Substitutions in a minibinder against a Cellvibrio DUF2141 protein

The target was a DUF2141 domain-containing protein from Cellvibrio.

Target sequence: MKKYLSFIASTSFLLAAFSPNLSAAELTVDVSNIQQVQGSLYISLYKDEQGFNANTNFVKREKVNVDKNTLQIKLGDLPAGDYALKTYQDVNDNGKLDFNGMLPSEPYGSSSKSKELAPPGFTDAKFTLDSNRTIQIQLLK

Starting binder sequence: EEEEPSSEDWKNFRSFLRKVYKFVKKALKNGFKKKIQYEVKKILKKSSKKIKILFKIWKSGFFI

Backbone model:
Amino acid sequence: MKKYLSFIASTSFLLAAFSPNLSAAELTVDVSNIQQVQGSLYISLYKDEQGFNANTNFVKREKVNVDKNTLQIKLGDLPAGDYALKTYQDVNDNGKLDFNGMLPSEPYGSSSKSKELAPPGFTDAKFTLDSNRTIQIQLLK
Amino acid sequence: EEEEPSSEDWKNFRSFLRKVYKFVKKALKNGFKKKIQYEVKKILKKSSKKIKILFKIWKSGFFI
């Protein structure tokens, strides 16, 4: 009989799947409830309460043109850990969120699940990134 | 500004804003849009110095 030594040892190629980034995870943000498809959306990622409150030491900040009523923003690979997100839409592209007195007059949101217009605390906005995640943010008008 | 507001300061600021926004929501229900703008300006003018400082810091996160 012909010798068909099955090359089952070739399954060793699966062992090369080691990733040097085992402690990192990919973060994606889905922003919804964009009622005015214009201007720019700004998103900022923070790793602690002090930075989140004071808008300092952000981990990442992105500006995206608003060309759809939903947007997906890829923030890339990040170390595993706790984070919080803030976002706002600059509808008229004047470089800031407009206010009418104490009230924002342009949409904004966060990684908090609260539907209140008042800004959340870090604890309310915090999420853990320990594997690839997509965070949903619904803009509040 | 070099001074670091405390977590309690931020908690008080958020509580203050929540009260303002509840007032606005109620007044909008009653159809007083122009009066709301005037009343909100009065509320801010009468607010503490710390509330005004925290409001400015909070707004700074909405600049490029």

All structures and binding effects here were computed, and it would take experiments to confirm them.

The first variant carried I57T, in the binder's third helix, and the change was predicted to be neutral for binding. Ile57 had rested against the target's Ala54 and made a backbone hydrogen bond to Asn55, and threonine did both. A backbone bond needs no particular side chain, and a smaller branched residue apparently sufficed beside the alanine. The starting design remained the current lead.

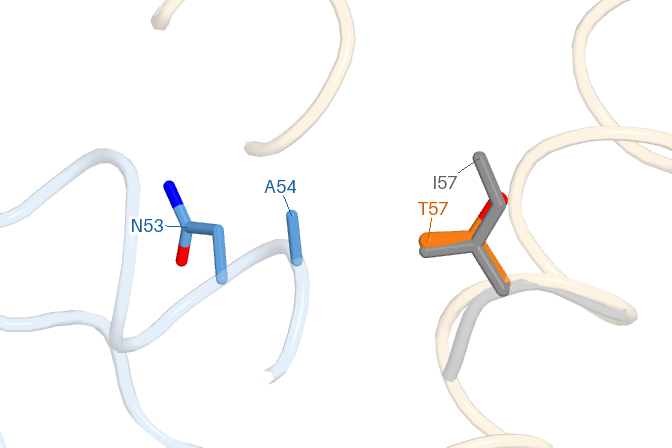
The I57T substitution beside the target's Asn53 and Ala54, with the old side chain in gray, the new one in orange and target residues in blue. Dashes in these pictures mark polar contacts in a single prediction; the discussion ignores those that don't recur across predictions.

The next variant combined R14W in the first helix with K59M in the third, and its modelled interface was plausibly less stable. The binder's Arg14 had lain along the target's Pro119, Pro120 and Gly121, and its Lys59 against the target's Phe99. The variant could not be placed reliably on the target, so its new contacts were unknown. A rigid tryptophan may fit that proline-rich loop less well than a flexible arginine, but neither substitution could be singled out. Both were dropped.

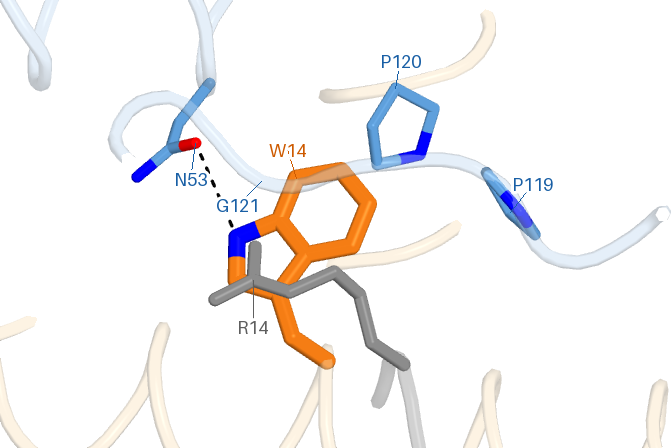
R14W with the target's Asn53, Pro119, Pro120 and Gly121.

For predicted binding to the target, G61I, in the third helix, was harmful. The binder's Gly61 had only grazed the target's Asn55, Arg61 and Tyr88, and with isoleucine there the complex had no dependable arrangement. Glycine allows a close approach and unusual backbone angles, so a branched side chain may have crowded the target or strained the end of the helix. Glycine stayed.

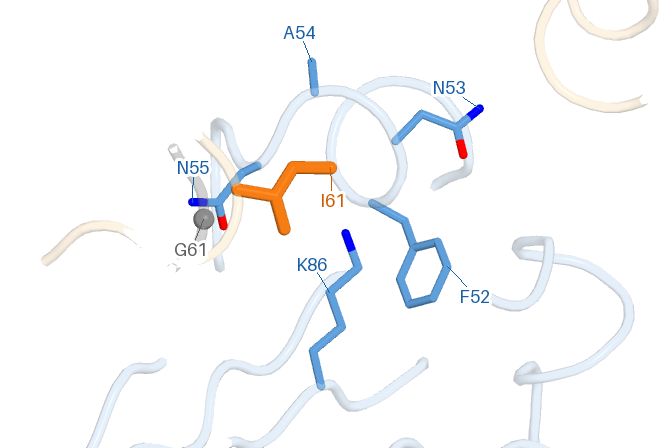
G61I near the target's Phe52, Asn53, Ala54, Asn55 and Lys86.

The K59F change, tried alone, was computed to be neutral for binding. Where the binder's lysine had touched the target's Phe99, phenylalanine also reached Leu97 and Pro104. The binder's Phe13 gained contact with the target's Pro119, and its Trp58 traded Phe99 for Phe52 and Asn53. However, the binder's Val40 lost the target's Met102, and its Phe62 lost a backbone hydrogen bond with Leu97. The gains and losses seemed to cancel, and the current lead was unchanged.

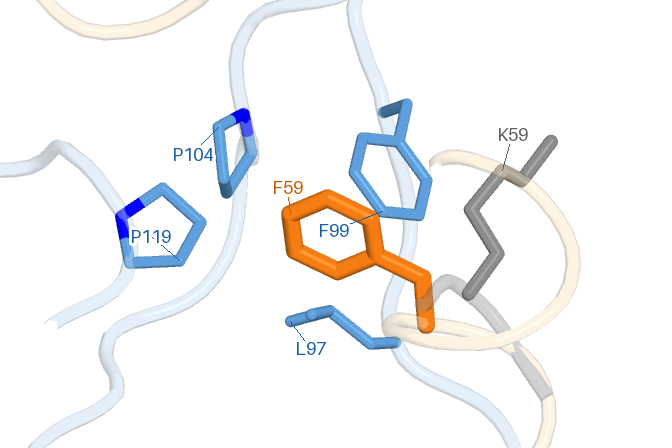
K59F among the target's Leu97, Phe99, Pro104 and Pro119.

After F13Y and R14M in the first helix, together with I64L at the C-terminus, the predicted interface was plausibly less stable. The binder's Phe13 had brushed the target's Pro119, and its Arg14 had covered Pro119 through Gly121. Its Ile64 had sat against the target's Tyr42 and Gly95, sharing a backbone hydrogen bond with the latter. No trustworthy placement emerged, and the variant was set aside. Both variants that replaced Arg14 had now fared poorly, which hinted that it mattered, although each carried other substitutions.

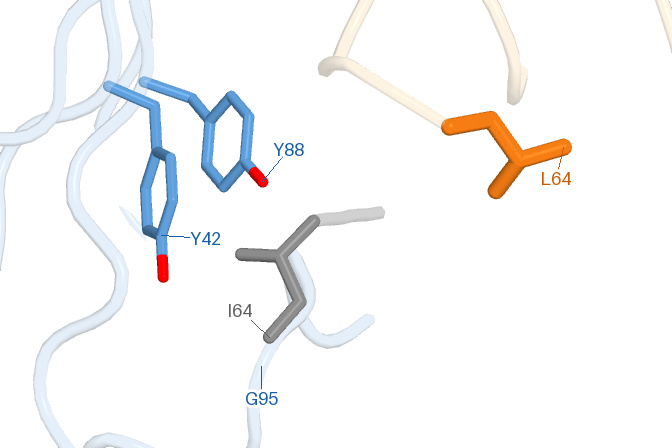
I64L, with the variant laid onto the earlier design's pose, beside the target's Tyr42, Tyr88 and Gly95.

For binding to the target, F63Y, in the binder's C-terminal loop, was predicted to be inconsequential. Either ring leaned on the target's Lys96, and the added hydroxyl found no hydrogen-bond partner on the target. At the other end of the binder, Glu4 lost its hydrogen bond to the target's Gln50 without evident cost. The substitution was not kept.

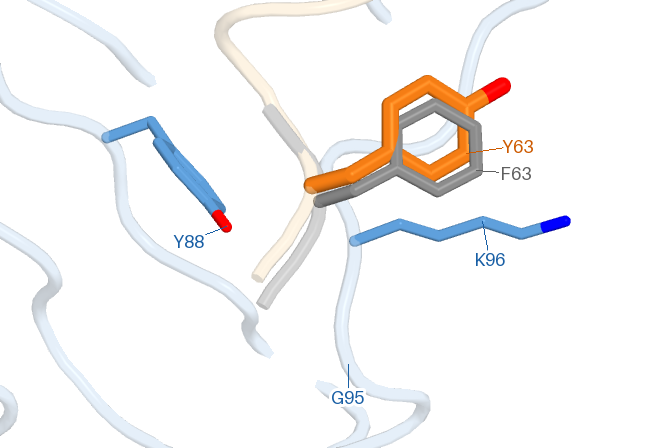
F63Y beside the target's Tyr88, Gly95 and Lys96.

The combination of L17M and V24A in the first helix with L54A in the third was predicted to help binding. The binder's Met17 met the target's Pro119 as leucine had, Ala24 only skimmed the Leu103 that valine had pressed against, and position 54 had no lasting target contact either way.

More happened around them. The binder's Phe13 settled onto the target's Pro119, its Val40 reached Leu103, and its Tyr21 moved its hydrogen bond from the backbone of Met102 to Tyr108. Meanwhile, the binder's Phe16 let go of the target's Met102, and its Phe55 let go of Phe99. A flexible methionine and smaller side chains may have let the helices seat differently, but no single substitution could be credited. This variant became the current lead.

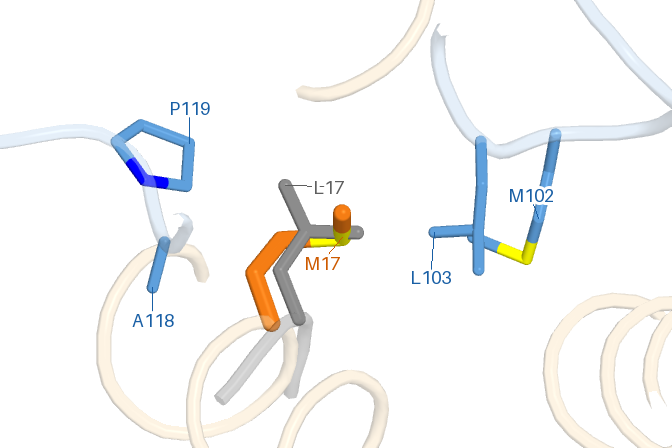
L17M with the target's Met102, Leu103, Ala118 and Pro119.

With Q37M in the second helix and I64E at the C-terminus, the computed interface was plausibly less stable. The binder's Met37 still touched the target's Asn100 but lacked the hydrogen bond that glutamine had made to its backbone. In the current lead, Ile64 lay against the target's Arg61 and Tyr88, with a backbone hydrogen bond to Tyr88. Glutamate instead contacted and hydrogen-bonded to the target's Tyr42 and Gly95. Elsewhere, the binder's Phe16 regained the target's Met102, and its Trp58 made a backbone hydrogen bond to Asn55. Losing the glutamine's bond or putting a charge in place of nonpolar packing could each have outweighed these gains. Neither substitution was retained.

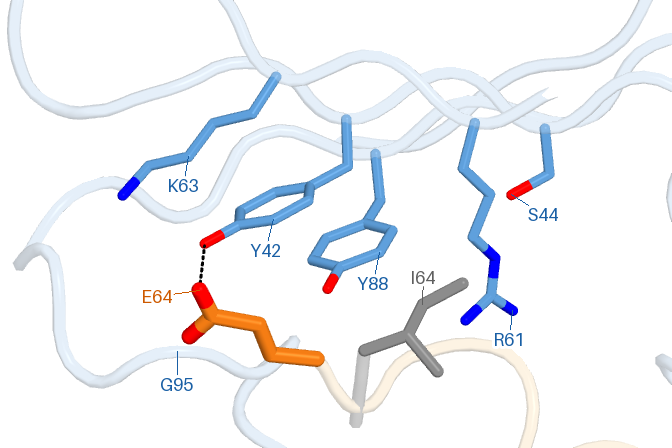
I64E among the target's Tyr42, Ser44, Arg61, Lys63, Tyr88 and Gly95.

For modelled binding, the pairing of S7T in the first helix with I57V was harmful. The binder's Thr7, like serine, hardly reached the target's Glu49, and Val57 preserved the contact with Ala54 and the backbone bond to Asn55. The binder's Phe16 and Trp58 made the same gains as in the previous variant, while its Ile64 slipped off the target's Tyr88. That loss may have counted, but the contacts offered no clear explanation. The current lead stood.

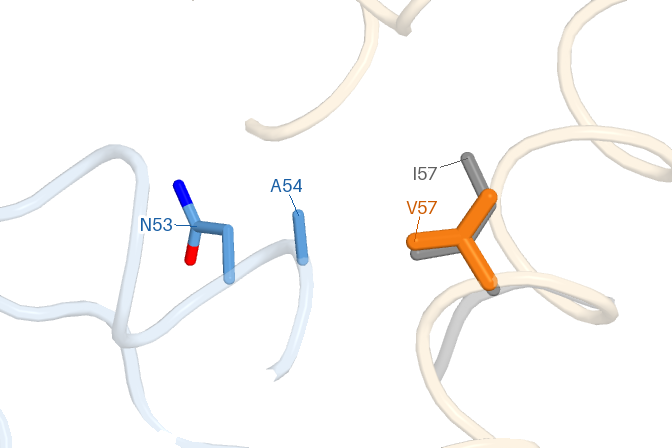
I57V beside the target's Asn53 and Ala54.

The F16H change, in the first helix, was expected to hurt binding. Neither the binder's Phe16 in the current lead nor the histidine held a consistent contact with the target, so contacts did not account for the result. Perhaps the more polar ring supported the binder's own fold less well. Phenylalanine was kept.

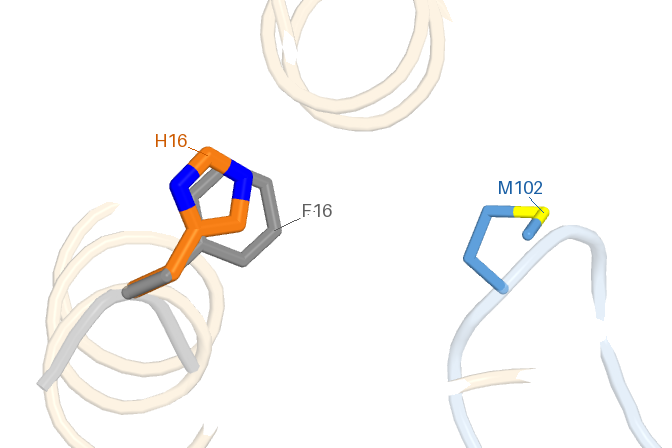
F16H near the target's Met102.

The predicted interface after L44F, in the second helix, was plausibly as stable as before. Leucine and phenylalanine both nestled against the target's Met102, and the binder's Phe16 recovered its contact with that residue. The methionine's flexible, nonpolar side chain seemed to accept either partner. The current lead did not change.

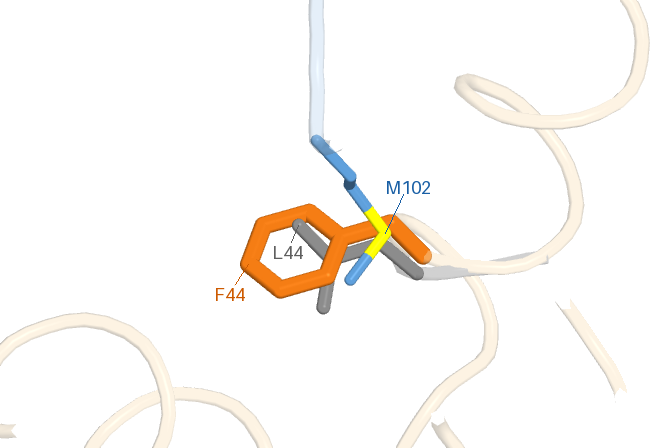
L44F against the target's Met102.

For binding to the target, S7A, F62M and F63Y together were computed to be harmful. The binder's Ala7 gave up a faint contact with the target's Glu49, and Tyr63 stayed on Lys96. The larger difference lay at the end of the third helix, where the binder's Phe62 had fitted among the target's Tyr88, Leu97, Phe99 and Tyr108 and shared a backbone hydrogen bond with Leu97. Methionine kept only the packing with Leu97 and made a backbone bond to Tyr88 instead.

The binder also lost its Val40 contact with the target's Leu103 and its Ile57 bond to Asn55, though its Trp10 reached Ala54 and its Phe16 reached Met102. Since F63Y had earlier been neutral, removing a ring from an aromatic pocket was the likeliest cause, although F62M was never tested alone. The variant was discarded.

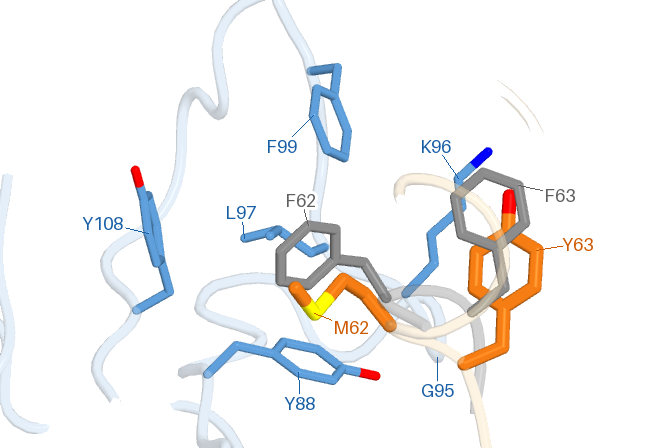
F62M and F63Y with the target's Tyr88, Gly95, Lys96, Leu97, Phe99 and Tyr108.

The Y21F change, in the first helix, was predicted to help binding. The binder's ring stayed against the target's Leu103, Leu117 and Ala118, while the hydrogen bond to Tyr108 disappeared with the hydroxyl. The binder's Gln37 also gained a hydrogen bond to the target's Asn100. A hydroxyl must shed water to enter such nonpolar surroundings, and its bond may not have repaid that cost. This variant became the current lead.

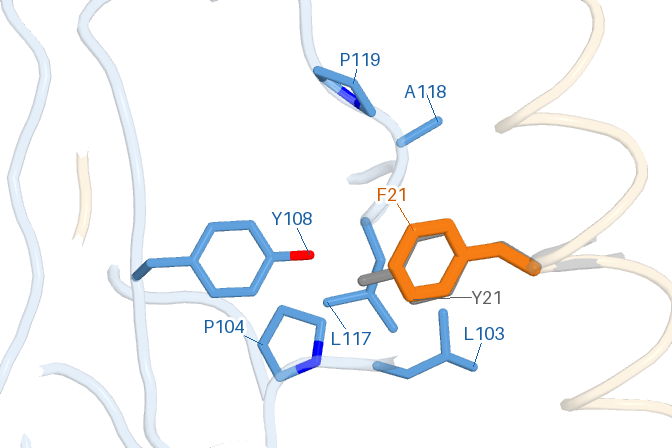
Y21F among the target's Leu103, Pro104, Tyr108, Leu117, Ala118 and Pro119.

When L44F was combined with F63N, the modelled interface was plausibly more stable. The binder's Phe44 kept the contact with the target's Met102, and Asn63 kept the one with Lys96. The binder's Trp58 gained packing with the target's Phe99, and its Gln37 shifted its hydrogen bond to the backbone of Asn100. A small polar residue may suit a loop position beside lysine better than a greasy ring does. L44F alone had been neutral, which pointed toward F63N, but that test preceded Y21F, and the two substitutions may have acted jointly. Both were carried into the current lead.

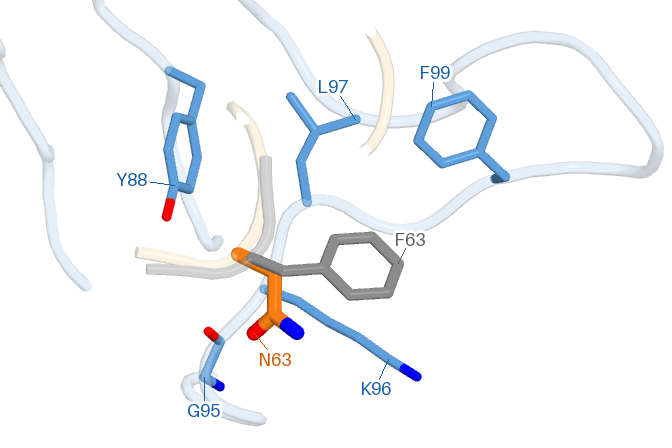
F63N with the target's Tyr88, Gly95, Lys96, Leu97 and Phe99.

For predicted binding, F55Y, in the third helix, was beneficial. The binder's ring remained against the target's Met102, and tyrosine added a hydrogen bond to that residue's backbone. The binder's Val20 also reached the target's Leu103, while its Gln37 lost the bond to the backbone of Asn100. In contrast to position 21, a hydroxyl here seemed to earn its place, probably by satisfying a backbone group in the target's loop while the packing stayed intact. The variant took over as the current lead.

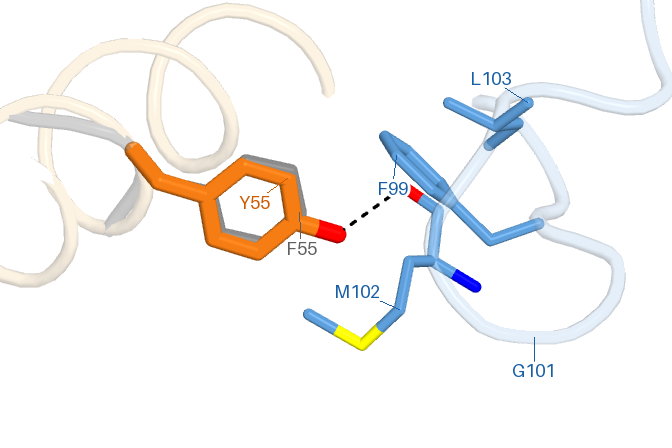
F55Y beside the target's Phe99, Gly101, Met102 and Leu103.

The F13M change, in the first helix, was predicted to hurt binding severely. Methionine still touched the target's Pro119, and the binder's Arg18 even gained packing against the target's Glu116, so the contacts did not explain so large a drop. A flat ring may cover proline better than a flexible chain can, or it may have braced the binder's own helices. Phe13 was retained.

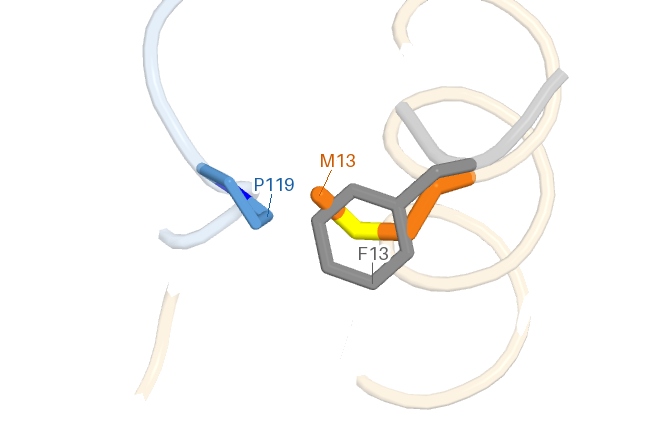
F13M against the target's Pro119.

The best design overall was therefore the one completed by F55Y, carrying L17M, Y21F, V24A, L44F, L54A, F55Y and F63N. Its predicted binding was far better than that of the starting design, and its interface was modelled with confidence.

Final binder sequence: EEEEPSSEDWKNFRSFMRKVFKFAKKALKNGFKKKIQYEVKKIFKKSSKKIKIAYKIWKSGFNI

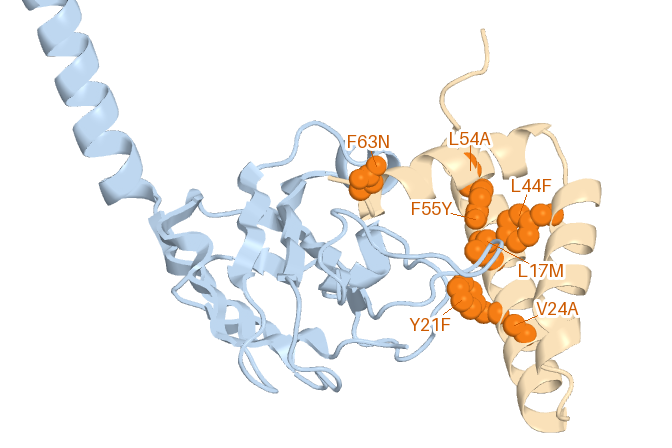
The final complex, with the target in pale blue, the binder in pale orange and the side chains that differ from the start as orange spheres.

Taken together, the predictions favored a binder that covered the target's loops with nonpolar side chains. Around the target's Pro119, that meant Phe13, Met17 and the long side chain of Arg14, with Arg18 forming a salt bridge to the target's Glu116 nearby. The patch formed by the target's Leu103, Leu117 and Ala118 preferred phenylalanine to tyrosine at binder position 21. The target's Met102 took Val40, either leucine or phenylalanine at 44, and preferably tyrosine at 55, which could bond to its backbone.

Toward the binder's C-terminus, the favored arrangement had Trp58 against the target's Phe99, Pro104 and Pro119, glycine at 61, and Phe62 in the pocket lined by the target's Tyr88, Leu97, Phe99 and Tyr108. A polar Asn63 suited the spot beside the target's Lys96, with nonpolar Ile64 against its Tyr42, Arg61 and Tyr88. Threonine at 57 and phenylalanine at 59 were tolerated without gain.

The predictions argued most strongly against methionine at binder position 13, and also against histidine at 16 and isoleucine at 61. They cautioned against replacing Arg14, Gln37, Phe62 or Ile64, though that evidence came only from combined substitutions. Added contacts and hydrogen bonds were no guarantee of better predicted binding, and what seemed to count was how well each side chain matched its surroundings.